# Tuning a nanobody against a Cytophagales response regulatory domain

A tyrosine on one of the target's helices stands at the heart of this site, with the nanobody's framework and CDR3 gathered around its ring. The target is a response regulatory domain-containing protein from Cytophagales. All structures and binding outcomes here are computed, not measured.

Target sequence: MSAKYQHILVVDDDKTFIYLNYKLLSKITGCKKILLKMSGVTALQYLEECDQAQDFPDLISMDWNMPLGNGNDFLEEYSKKFYQKYPGTKVVIISGVTSEIQSEHIKKYEFVIGFLPKPVNEQTLASVIL

Starting nanobody (VHH): QVQLVESGGGLVQAGGSLRLSCAASGRTAKISNIGWFRQAQGKEREFVATINLKRGRTYYTNSVKGRFTISRDDATNTVYLQMNSLKPEDTAIYYCAAFTDNDFSSLNGGELPPYWGQGTQVTVSS

Numbering runs sequentially along each chain, without an antibody scheme. Each step mutates the best design so far and is compared with it.

## Step 1: R57K

R57K is likely a wash. Arg57 in CDR2 only grazes the target's Asp13, and lysine finds no lasting partner, so there seems little to lose. The starting design stays.

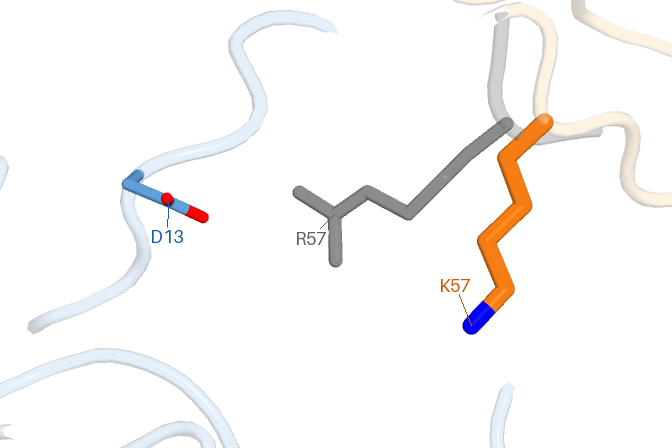
R57K near the target's Asp13, with the old side chain gray, the new one orange and target residues blue. In every panel, a dashed line is a polar contact in that particular model; the description keeps to bonds found in a majority of the models.

## Step 2: T50S/F99Y

The T50S/F99Y variant's predicted binding parallels that of the starting design. In CDR2, serine preserves the hydrogen bond to the target's Thr16. In CDR3, Phe99 lies against target Lys15, Thr16 and Tyr19, whereas tyrosine keeps only Lys15. The pose shifts, trading contacts that include the salt bridge from binder Glu44 to target Lys27 for others that may compensate. Neither mutation is kept.

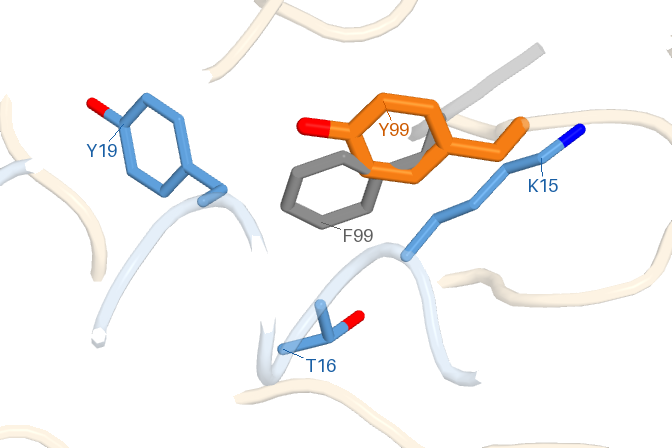
F99Y with the target's Lys15, Thr16 and Tyr19.

## Step 3: N33E/F99W

The model says N33E/F99W leaves the interface about as strong. Asn33 in CDR1 hydrogen-bonds to the target's Asp14 and Thr16. Glutamate brings a like charge close to Asp14, but bonds to Thr16 and the nearby backbone, while tryptophan retains phenylalanine's partners. Gains and costs may cancel, and the pair is dropped.

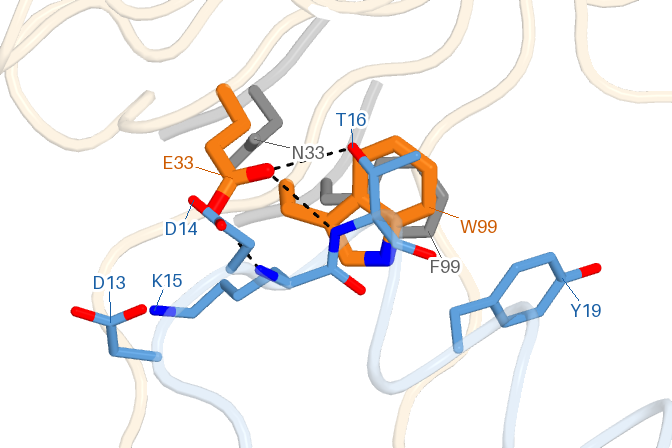
N33E/F99W with target residues Asp13 through Thr16 and Tyr19.

## Step 4: T100V/F104D

T100V/F104D is predicted to bind more tightly than the starting design. CDR3 position 100 bonds to the target's Lys15 through its backbone, which valine can do equally well. Phe104 rests against target Lys15, Ile18, Tyr19 and Leu36, yet aspartate has no stable contact, and binder Asp101 loses its backbone bond to Lys15. The contacts do not explain the gain. Both mutations carry forward.

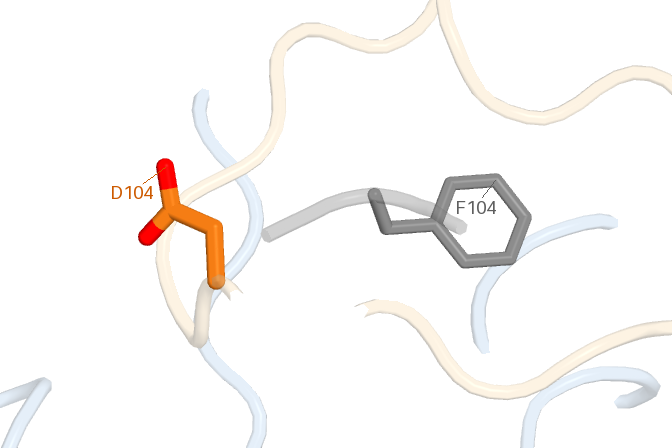
F104D, with the old binder laid onto the new pose and no target residue near enough to draw.

## Step 5: S106G/G110I

Following S106G/G110I, the binder is expected to hold the target about as tightly as before. In CDR3, glycine gives up Ser106's faint contact with the target's Leu36 and Lys37, while isoleucine settles against target Tyr22. Binder Val100 loses its backbone bond, perhaps offsetting the added packing. The pair is set aside.

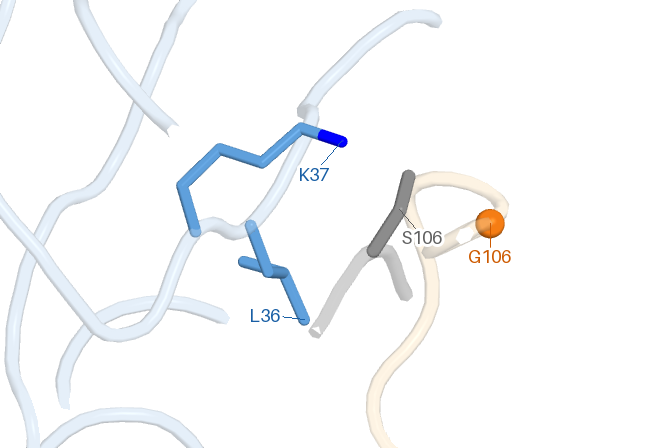
S106G beside the target's Leu36 and Lys37.

## Step 6: S105D/L107Y

S105D/L107Y likely makes little difference. Both CDR3 positions skim the target strand around Leu36, before and after. Aspartate forms no salt bridge with target Lys37, and tyrosine finds no firm packing, so neither appears to exploit its new chemistry. Neither is kept.

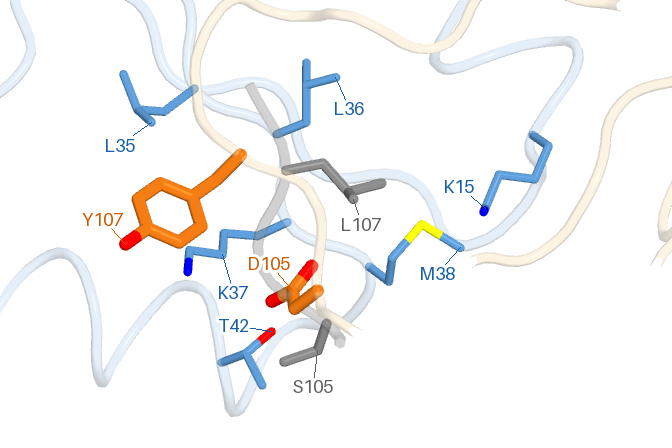
S105D/L107Y with the target's Lys15, Leu35 through Met38, and Thr42.

## Step 7: T50I/G109K

The T50I/G109K variant's predicted binding falls far below that of the best design so far. The variant cannot be placed reliably, so its contacts are unknown. Isoleucine lacks the hydroxyl that threonine and serine offer the target's Thr16. Lysine adds bulk and charge where CDR3's Gly109 brushes target Tyr22, Ile34 and Leu36. Either could be responsible, and both are discarded.

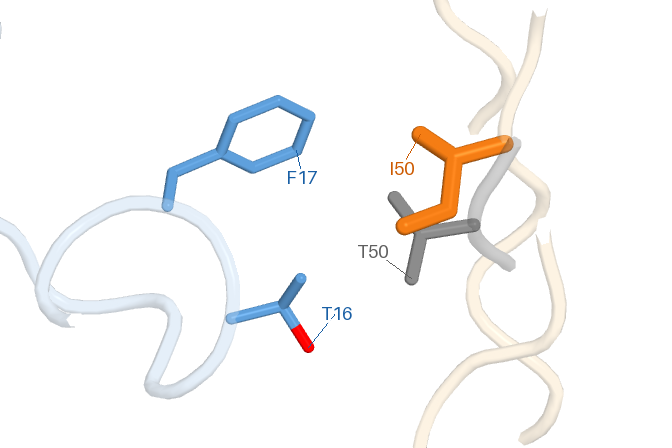
T50I with the target's Thr16 and Phe17.

## Step 8: Y59W/F99D

The model says Y59W/F99D weakens the interface greatly, and it finds no trustworthy arrangement. Tyr59 in CDR2 lies against the target's Phe17 and Lys118, where tryptophan may fit poorly. Aspartate removes the ring that covers target Lys15, Thr16 and Tyr19, and could bury a charge there. The effects cannot be separated, and neither mutation stays.

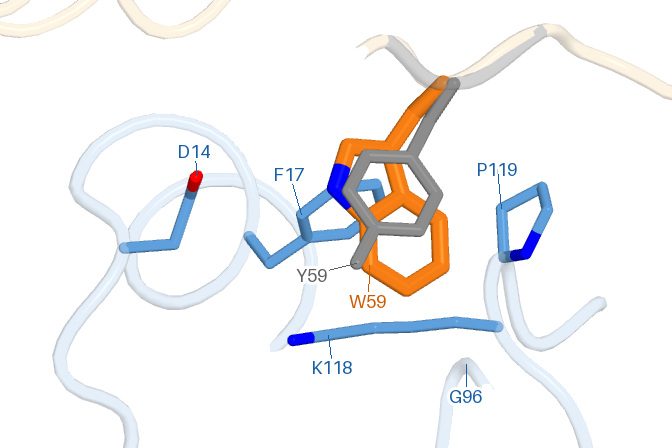
Y59W laid onto the earlier design's pose, with target residues including Phe17, Gly96 and Lys118.

## Step 9: Y59G/S106I

In predicted binding, Y59G/S106I is probably indistinguishable from the best design so far. Glycine surrenders most of Tyr59's contact, and Ile106 remains peripheral. However, binder Phe47 now meets target Phe17, and binder Arg57 forms a salt bridge with target Asp13. Neighbors may thus cover for the missing ring. The pair is not adopted.

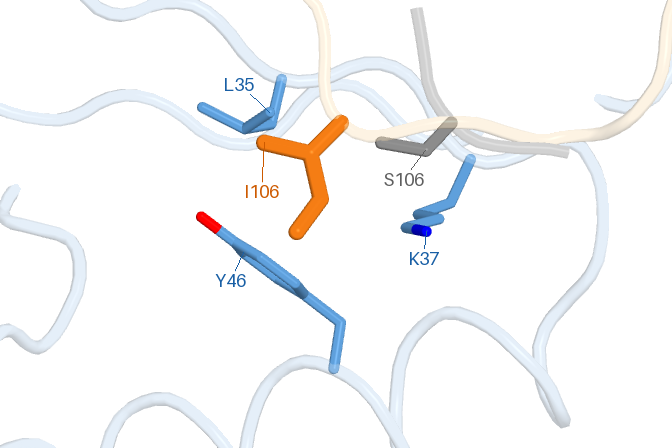
S106I near the target's Leu35, Lys37 and Tyr46, with the old binder laid onto the new pose.

## Step 10: D101E

Following D101E, predicted binding stays about the same. Either acid at this CDR3 position merely brushes the target's Lys15, so extra reach does not by itself create a salt bridge. Asp101 stays.

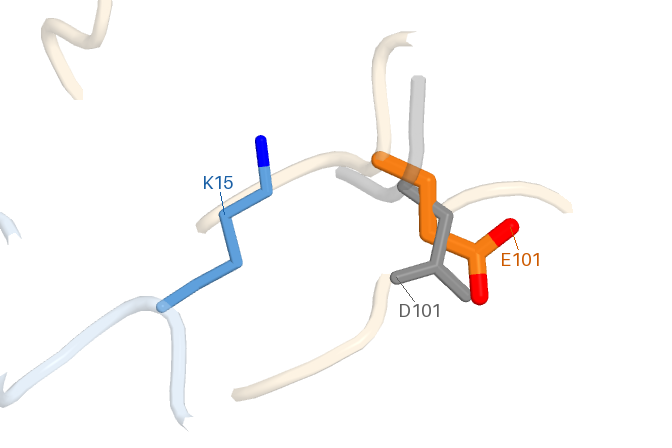
D101E beside the target's Lys15.

## Step 11: Y59L/V100L

Y59L/V100L is likely an even trade. Leucine at 59 keeps the target's Phe17 and Lys118 and adds Pro119, suggesting that an aliphatic side chain can serve here. Leu100 loses the backbone bond to target Lys15. Neither mutation carries forward.

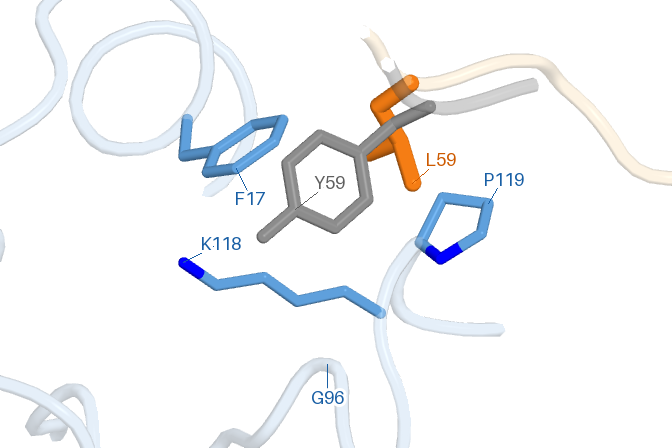
Y59L with the target's Phe17, Gly96, Lys118 and Pro119.

## Step 12: R55W/L112V

The R55W/L112V variant's computed binding matches that of the best design so far. Tryptophan gives up CDR2's salt bridge with target Asp13 and its packing against target Pro67. In CDR3, the shorter valine no longer reaches target Leu36. The contacts leave it unclear why these losses cost so little. Both original residues remain.

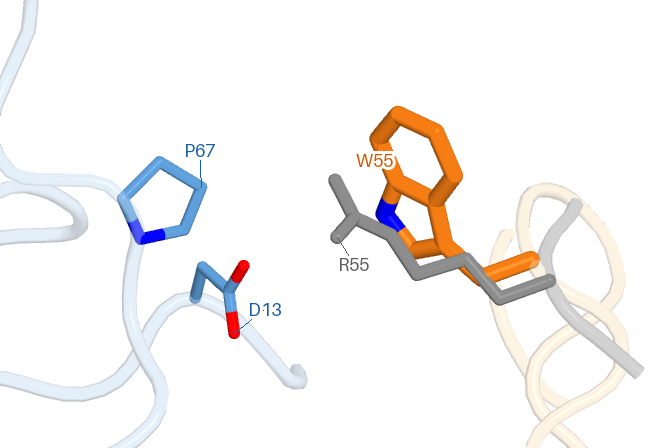
R55W with the target's Asp13 and Pro67.

## Step 13: P113E

The model says P113E strengthens the interface. Pro113 in CDR3 makes only glancing contact with the target's Tyr19. Glutamate lays its methylene groups against that ring and forms a salt bridge with target Lys23, a turn further along the helix. This lone mutation earns the credit, plausibly by serving both residues at once, and it is kept.

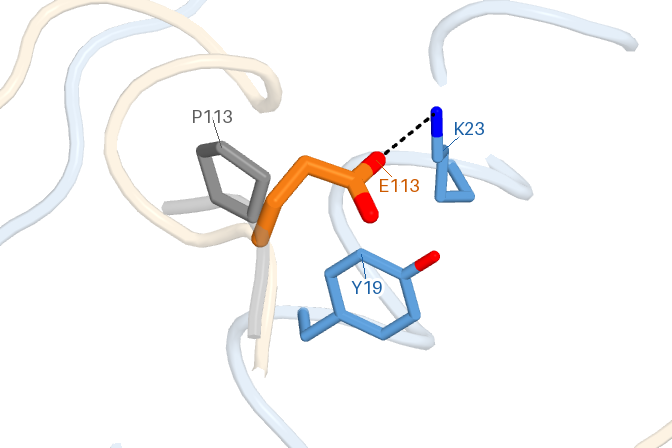
P113E with the target's Tyr19 and Lys23.

## Step 14: T58I

T58I is expected to bind about as well as the best design so far. Neither side chain at this CDR2 position engages the target consistently, so added hydrophobicity has no evident partner. Thr58 stays.

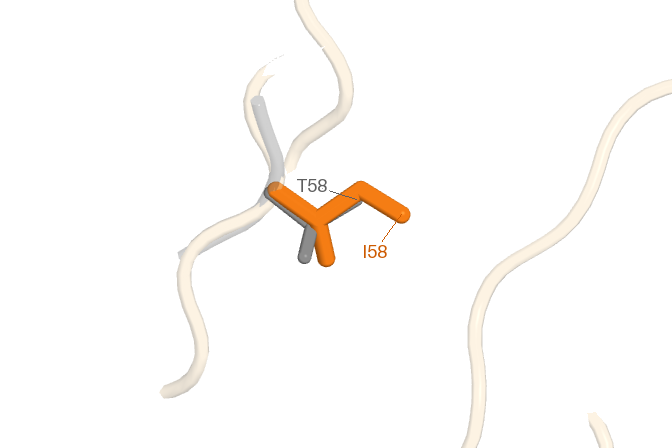
T58I, with no target residue near enough to draw.

## Step 15: N102R/E113L

Following N102R/E113L, the binder is predicted to grip less tightly. Arginine loses the hydrogen bond from CDR3's Asn102 to target Lys15 and brings positive charge toward that lysine. Leucine abandons target Tyr19 and Lys23. A new salt bridge from binder Asp101 to Lys15 apparently cannot make up the difference. Both mutations are dropped.

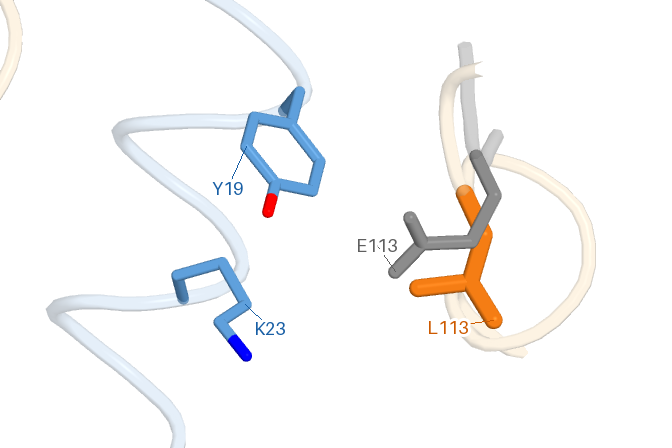
E113L with the target's Tyr19 and Lys23.

## Step 16: N52G/P114M

N52G/P114M is likely a setback. Glycine removes a CDR2 hydrogen bond to the target's Asp14. Methionine keeps CDR3 against target Tyr19, but neighboring Glu113 loses its salt bridge, perhaps because proline helps position it. New bonds from binder Ser105 and Ser106 to target Lys37 do not rescue the pair, which is discarded.

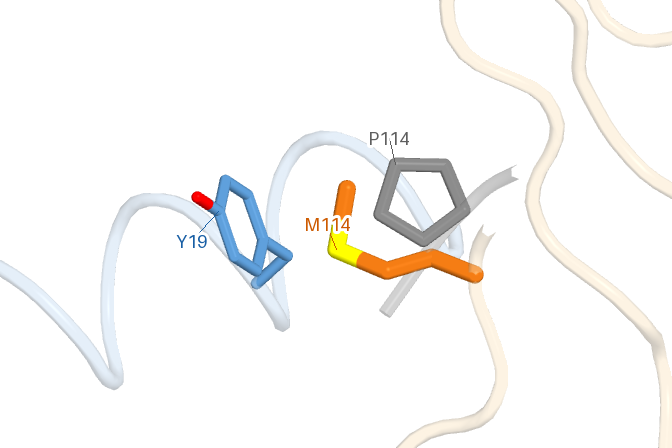
P114M beside the target's Tyr19.

## Step 17: F99W/N102S

The F99W/N102S variant's predicted binding outperforms that of the best design so far. The partners are unchanged: tryptophan lies against the target's Lys15, Thr16 and Tyr19, and serine hydrogen-bonds to Lys15. A broader ring or a smaller polar group may fit better. F99W brought no gain alongside N33E, however, and is never tested alone, so the credit remains open. Both mutations carry forward.

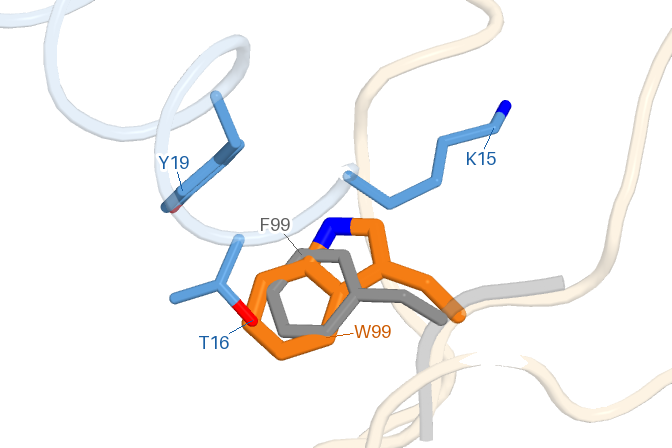
F99W with the target's Lys15, Thr16 and Tyr19.

## Step 18: N33D/G109Y

The model says N33D/G109Y weakens the interface sharply. Aspartate loses the hydrogen bonds to target Asp14 and Thr16 and sets a like charge beside Asp14. Glutamate, tolerated in step 3, kept a bond to Thr16, so charge alone may not be the problem. Tyr109 gains contacts with target Tyr22, Ile34 and Leu36, but binder Leu112 leaves target Tyr19, hinting at a disturbed loop. Neither mutation is kept.

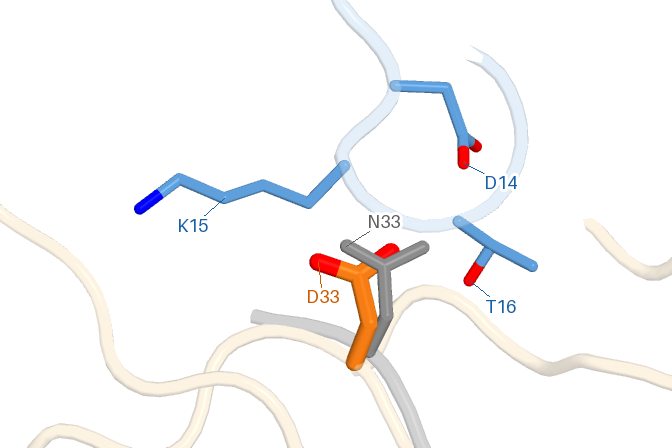
N33D with the target's Asp14, Lys15 and Thr16.

## The resulting design

The best design comes from step 17 and carries F99W/T100V/N102S/F104D/P113E, all in CDR3. It is predicted to bind far better than the start, with a confidently modelled interface. In this complex, Asp104 does have partners, hydrogen-bonding to the target's Thr42 and the backbone of Met38.

Final sequence: QVQLVESGGGLVQAGGSLRLSCAASGRTAKISNIGWFRQAQGKEREFVATINLKRGRTYYTNSVKGRFTISRDDATNTVYLQMNSLKPEDTAIYYCAAWVDSDDSSLNGGELEPYWGQGTQVTVSS

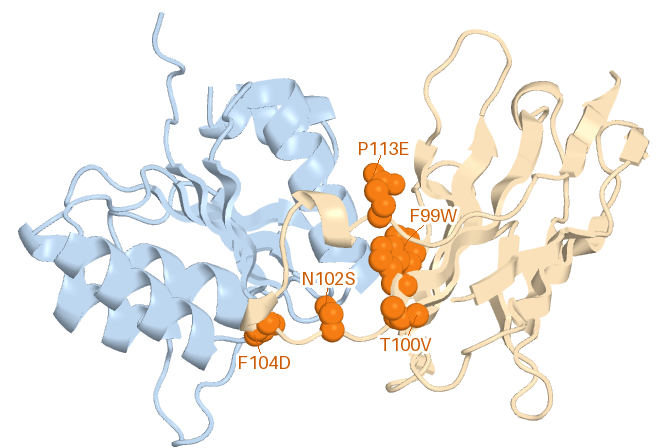
The final complex, with the target pale blue, the binder pale orange and the mutated side chains as orange spheres.

## What this target wants

The predictions favor nonpolar cover along the target helix from Lys15 to Leu20. Binder position 99 suits a large aromatic, while Phe37, Leu112 and Pro114 also surround target Tyr19. Binder Phe47 and Tyr59 extend the cover toward target Lys118 and Pro119, though position 59 tolerates smaller residues.

Around this core, they favor well-placed polar groups. The clearest is glutamate at binder position 113, facing target Lys23; Glu44 similarly meets target Lys27. The binder's Asn33, Asn52 and a small hydroxyl at 50 serve target Asp14 and Thr16, while Val100's backbone and Ser102 engage target Lys15.

The changes to avoid come from paired mutations, so they remain tentative: aspartate at binder positions 33 or 99, isoleucine at 50, tryptophan at 59, arginine at 102, bulk at 109, and anything that breaks the bond from Asn52 or the salt bridge from Glu113.